Residue replacements in a minibinder against a Caulobacter DUF7673 protein

The target was a DUF7673 domain-containing protein from Caulobacter.

Target sequence: MCVIARDLNESDSAMPMDEETQIALSRLVALAMDDTGASKAAADFLLAWWNAGDLGGFDLTQLWLLDDLAAGDMIQVFAFVARNNVYPDVVMDRAEIEALVRRWRPDQALAD

Starting binder sequence: MEETKRDEFKEIFKEQVRKAIEGEEPSKRQLSIILQFLEVLIEIDPDDEEARAAMARVKKKLAES

This is the structural model for those sequences.
Amino acid sequence: MCVIARDLNESDSAMPMDEETQIALSRLVALAMDDTGASKAAADFLLAWWNAGDLGGFDLTQLWLLDDLAAGDMIQVFAFVARNNVYPDVVMDRAEIEALVRRWRPDQALAD
Amino acid sequence: MEETKRDEFKEIFKEQVRKAIEGEEPSKRQLSIILQFLEVLIEIDPDDEEARAAMARVKKKLAES
């Protein structure tokens, strides 16, 4: 019996991020590297996802600094985080996470 | 094992939502954004009574505004 079609069956325990959400995450990361209030809000969200205990939590009122497109991107990434039991290093480069820490949490980056 | 920290993040987020809708007068836009986050939480855990109660309160406030 030949396998006629081969699904890209990723592990059921660690679902790969769909392309639309990957694009939203990439936009959110790019925003987080800027220097506005919206940039800080995006960074706080991503760092809370990475390690809220050491890097600080996310204050929901920061959503009010985002325009509608950025808020939509954050909601899309939040939906992925809430549906899947993965940390950011599964779906984005470790170097991007470390850059966010250096930019927004320099005391934590130097302490390591 | 790492699931405990993930569950704590979700619980902290729910507490922040509760505080935001109880203590302030959120705008229609703010309530709509909060509602979208709550819809995600309930889809994942339909038995989450805190999220359902928060959603009911947000929907009531939207109907009043």

All structures and binding effects described here were predicted by computation, and none was measured.

The first design made the replacement P26L in a binder loop. Our calculations indicated that it was neutral toward complex formation. The starting binder could not be placed reliably on the target, and although the new leucine lay against target W64, that contact brought no clear benefit. The starting sequence was retained.

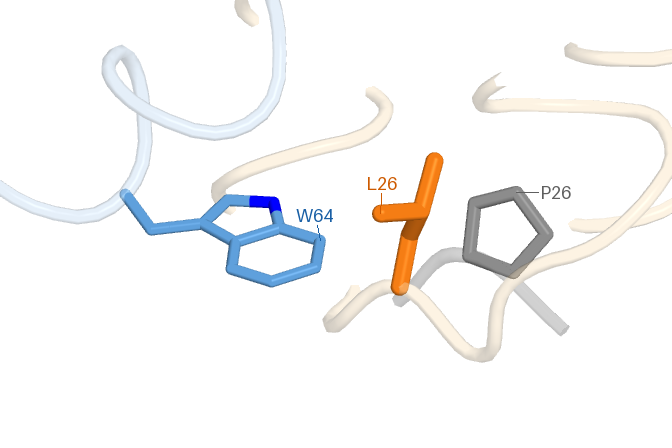
P26L beside target W64, with the old side chain in gray, the new one in orange and the target residue in blue. In every panel, a dashed line is a polar contact in that particular model; the description keeps to bonds found in a majority of the models.

The next design tried R6E in helix 1. All told, this variant was predicted to bind no differently. Reversing the charge left the binder without a well-defined position on the target, and arginine stayed.

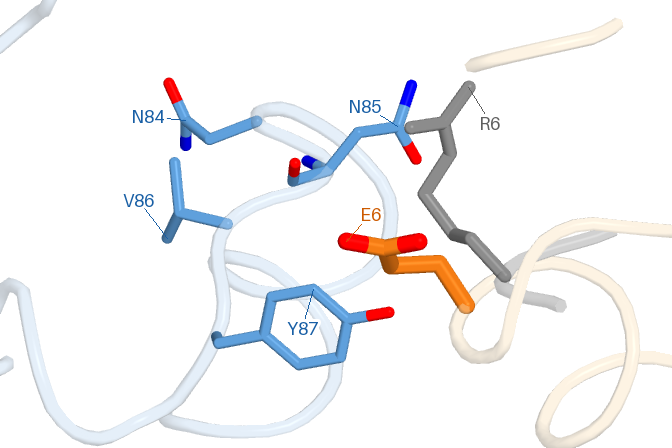
R6E with target N84, N85, V86 and Y87.

Relative to the starting sequence, M55I in helix 3 gave an equivalent binder in the calculations. The binding mode was as uncertain with branched isoleucine as with flexible methionine, and the replacement was dropped.

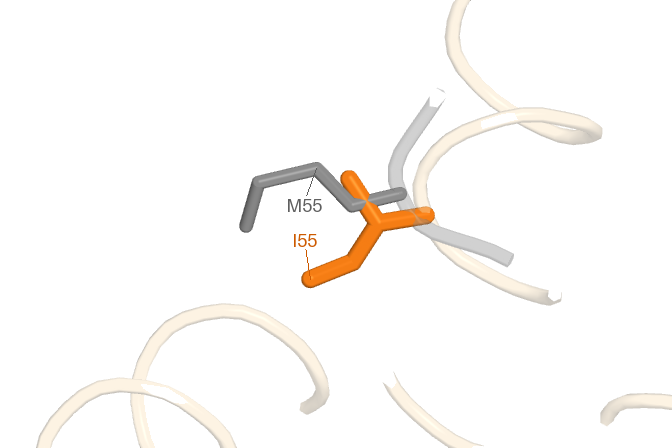
M55I, with no target residue near enough to be drawn.

Q36I and F37W were introduced together in helix 2. Our calculations indicated that the pair disfavored complex formation, and it was discarded. It removed a polar amide and enlarged an aromatic ring, but there was no dependable structure to explain the loss, and neither change could be blamed individually.

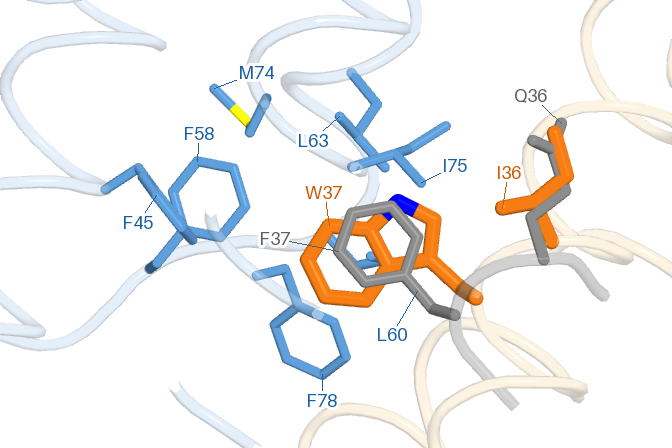
Q36I and F37W with target F45, F58, L60, L63, M74, I75 and F78.

Another design carried F37H alone. This variant was predicted to bind more weakly, again without a settled placement. Histidine is smaller and more polar than phenylalanine, so the position may have needed a wholly nonpolar ring, which would also fit the tryptophan design. F37 stayed.

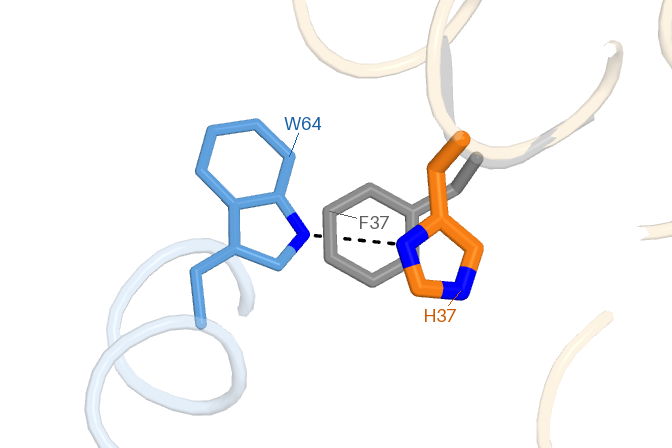
F37H near target W64, with the old binder laid onto the new pose.

Q16G, in helix 1, made for a better predicted binder than the start. The complex now had a defined arrangement, although G16 only grazed target L60. Glycine has no side chain to pack, so the gain may have come from clearing away a polar group and letting the helix approach a hydrophobic surface. This became the best design so far.

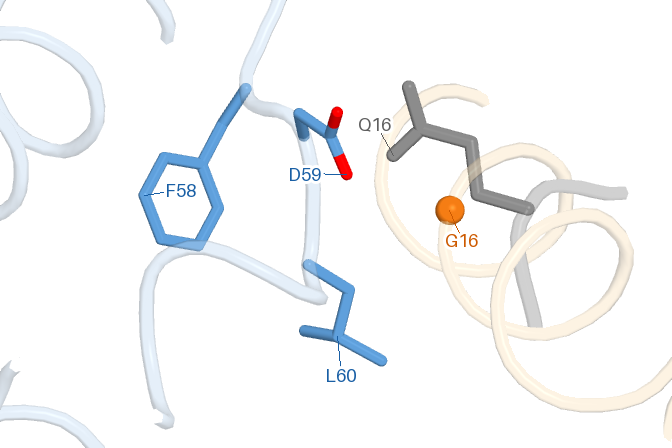
Q16G with target F58, D59 and L60.

On that background, I34V in helix 2 was computed to be neutral toward complex formation. Isoleucine had rested against target W64, whereas valine, one carbon smaller, only brushed target L60 and W64. The looser fit was apparently tolerated, but I34 was kept.

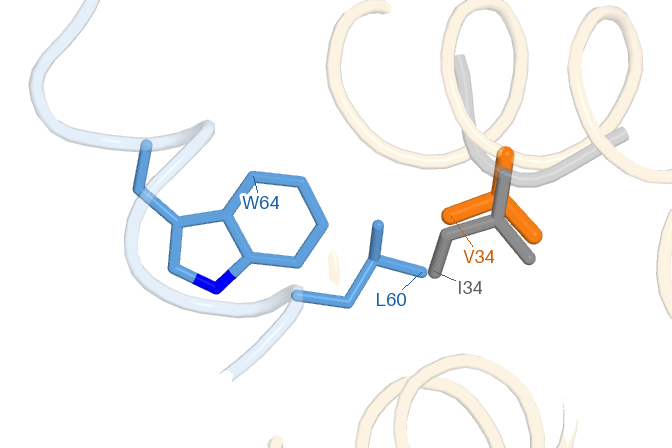
I34V with target L60 and W64.

Farther along helix 2, the I44M variant was expected to bind much like the best design so far. Both hydrophobic side chains met target A82, while elsewhere binder R6 lost its backbone hydrogen bond to target N85. The replacement was not carried forward.

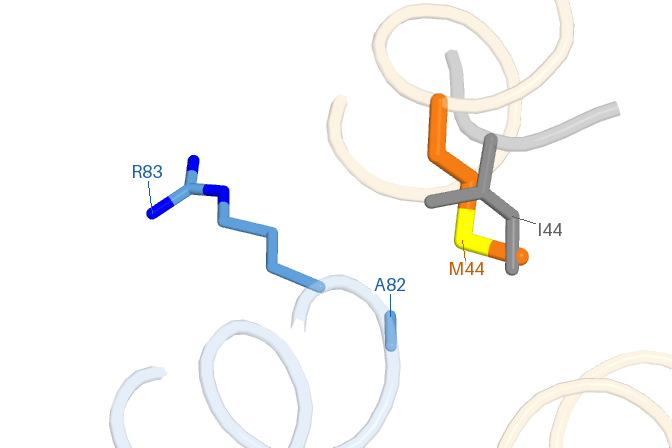
I44M with target A82 and R83.

Relative to the best design so far, K5P at the start of helix 1 gave a better binder in the model. Lysine had hydrogen-bonded to the backbone of target W50, made a backbone hydrogen bond to target N85 and leaned on target Y87. Proline gave up those bonds and nestled against target N85, V86 and Y87. Proline is well tolerated in the first turn of a helix, and its rigid ring may have steadied the binder against this target loop. It was adopted.

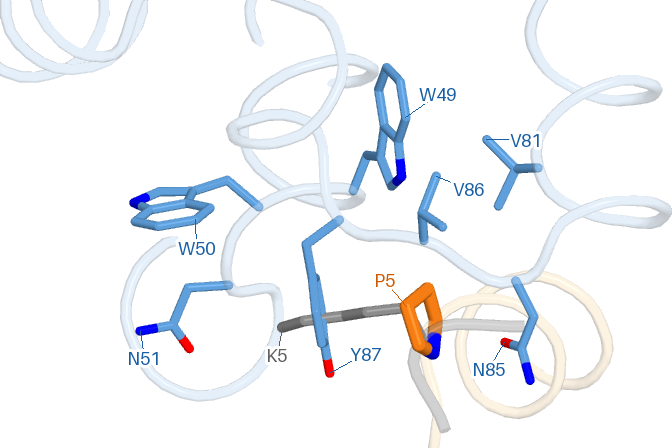
K5P with target residues including W50, N85, V86 and Y87.

The following design combined V17I in helix 1 with V40I in helix 2. Our calculations indicated that it favored complex formation, and both replacements were kept. Binder position 17 still contacted target L60, and position 40 still contacted target F78 and A79. The extra carbons plausibly filled existing hydrophobic sites more snugly, though the share of each was unknown.

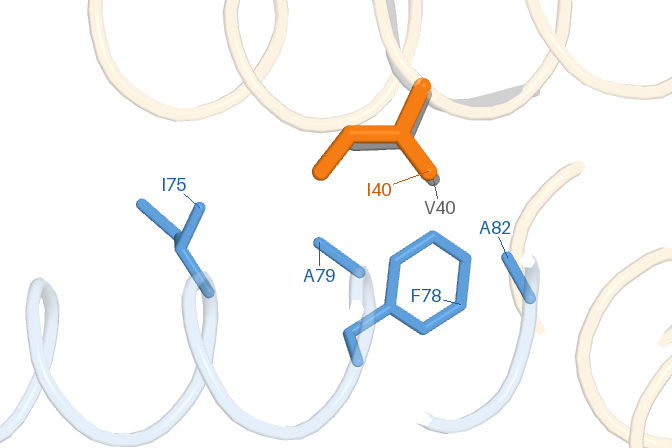
V40I with target I75, F78, A79 and A82.

With F9M in helix 1, the binder was predicted to hold the target more strongly. Phenylalanine had sat among target F45, A48, W49, F78 and V81, and methionine kept all but V81. Since no new partner appeared, a flexible chain may simply have fitted this aromatic pocket better than a rigid ring. M9 was carried forward.

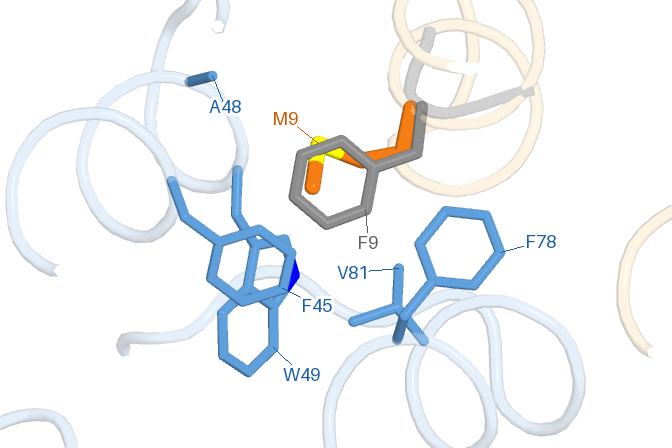
F9M among target F45, A48, W49, F78 and V81.

R6E was then tried again, and relative to the best design so far it gave a poorer predicted binder. Arginine had lain against target A82 and N85, with a hydrogen bond to the backbone of A82 and a backbone hydrogen bond to N85. Glutamate kept only the packing with A82. New contacts from binder M9 to target V81 and binder I44 to target R83 did not compensate, so R6 stayed. A once-neutral replacement had become costly, probably because arginine now had a defined site to occupy.

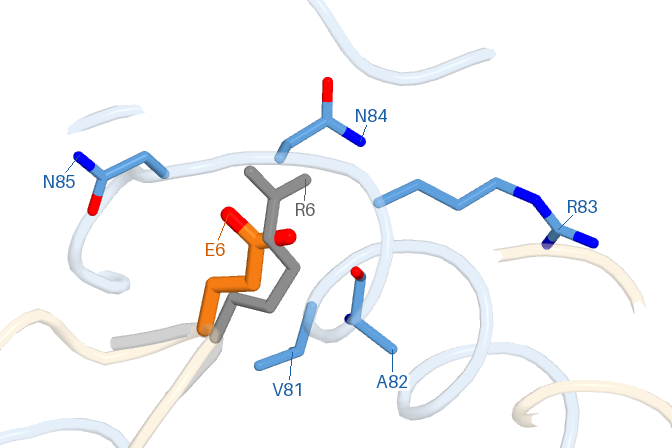
R6E with target V81, A82, R83, N84 and N85.

T4L, in the loop before helix 1, was paired with I17Q. Our calculations indicated that together they strongly disfavored complex formation. Threonine's hydrogen bond to target N85 disappeared, leaving leucine skimming target N85 and Y87, and glutamine scarcely reached target L60, where isoleucine had packed. Binder F13 also lost target F45, F58 and F78, although binder R6 gained target V81 and binder I12 gained target G57. A nonpolar group at a polar site and a polar group at a nonpolar one may have unsettled helix 1, but their effects could not be separated. Neither was kept.

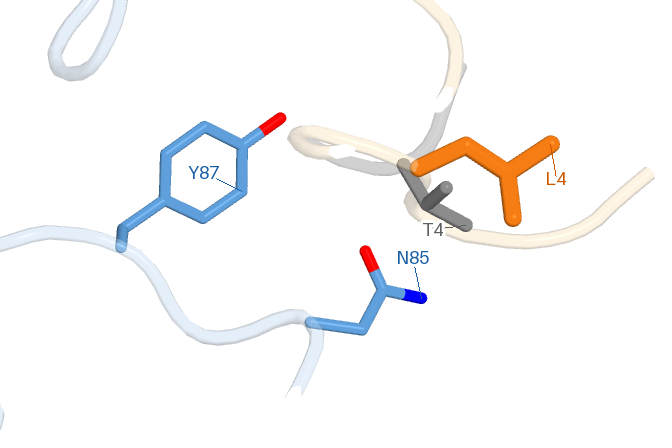
T4L with target N85 and Y87.

All told, the next variant, I34L, was predicted to bind no differently. Leucine lay against target W64 as isoleucine had. Together with the valine result, this suggested that the site accepted several aliphatic shapes. I34 remained.

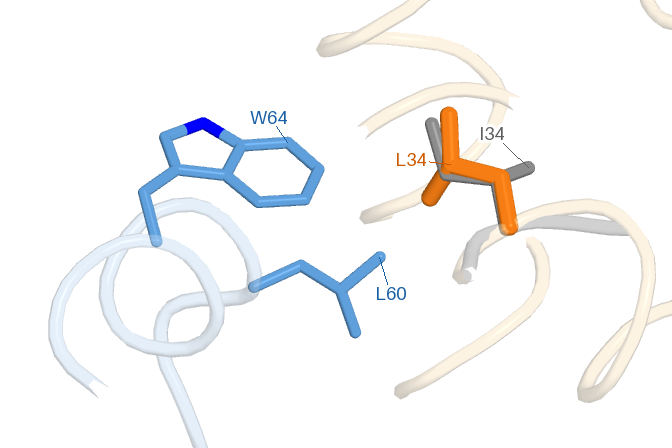
I34L with target L60 and W64.

P26L returned alongside L41I in helix 2. Relative to the best design so far, the pair produced a better binder in the calculations, and both were adopted. Proline had made no lasting target contact, whereas L26 lightly touched target W64. Position 41 met target F78 before and after. A freer loop or a closer fit from isoleucine's branching could have helped. P26L had been neutral alone, but in a different background, so the gain could not be assigned to either.

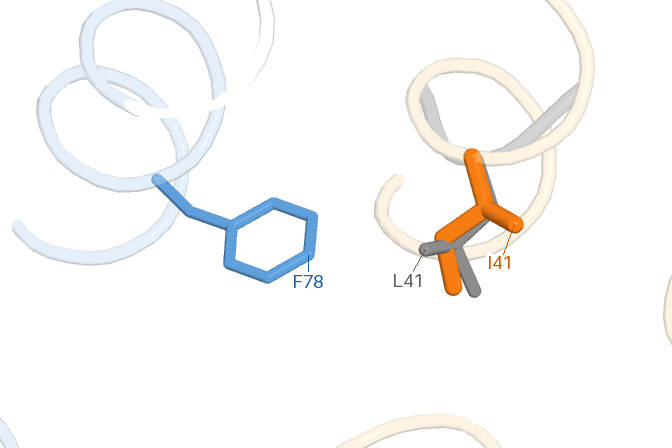
L41I with target F78.

R6S put a short polar side chain in helix 1. Our calculations indicated that it disfavored complex formation, and arginine was retained. Serine preserved the hydrogen bonds and packing with target A82 and N85, while binder T4, M9 and K10 gained packing with target N85, V81 and A82, respectively. The contacts therefore did not explain the loss. Arginine's length or positive charge, which glutamate also lacked, may have mattered.

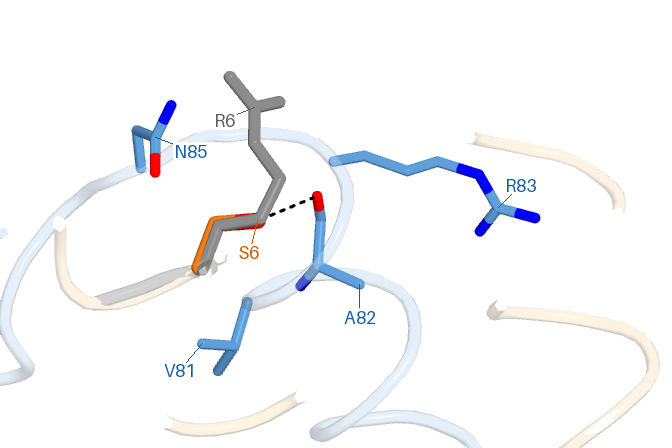
R6S with target V81, A82, R83 and N85.

The best design overall carried K5P, F9M, Q16G, V17I, P26L, V40I and L41I. It was predicted to bind far better than the start, through a confidently modelled interface.

Final binder sequence: MEETPRDEMKEIFKEGIRKAIEGEELSKRQLSIILQFLEIIIEIDPDDEEARAAMARVKKKLAES

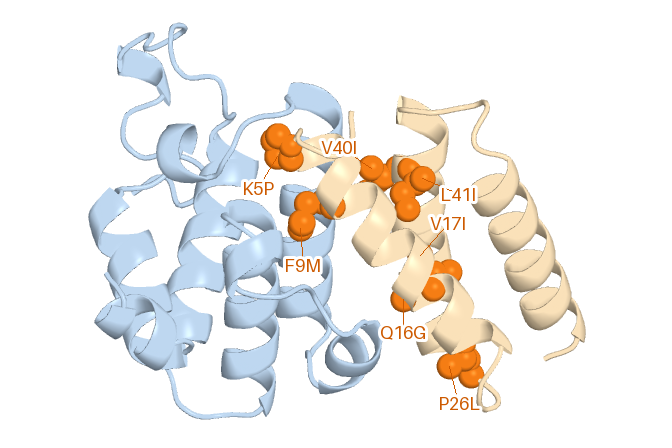
The final complex, with the target in pale blue, the binder in pale orange and side chains that differ from the start as orange spheres.

For this target, the predictions favored hydrophobic side chains presented along binder helices 1 and 2. On helix 1, flexible M9 met target F45, A48 and W49, aromatic F13 met target F45, F58, L60 and F78, and aliphatic I12 and I17 covered target F58 and L60, with tiny G16 alongside. On helix 2, F37 lay against target L63, M74, I75 and F78, while I33 and I34 engaged target W64, and I40, I41 and I44 spanned target F78, A79 and A82. Binder positions 34 and 44 tolerated the other nonpolar side chains tried.

Around this core, the predictions favored proline at binder position 5 and arginine at position 6, next to target N85. The modelled complex also had salt bridges from binder R29 to target D68 and binder E43 to target R83, although neither was tested by replacement. The calculations argued against glutamate or serine at binder position 6, glutamine at 16 and histidine at 37, against Q36I with F37W, and most strongly against T4L with I17Q.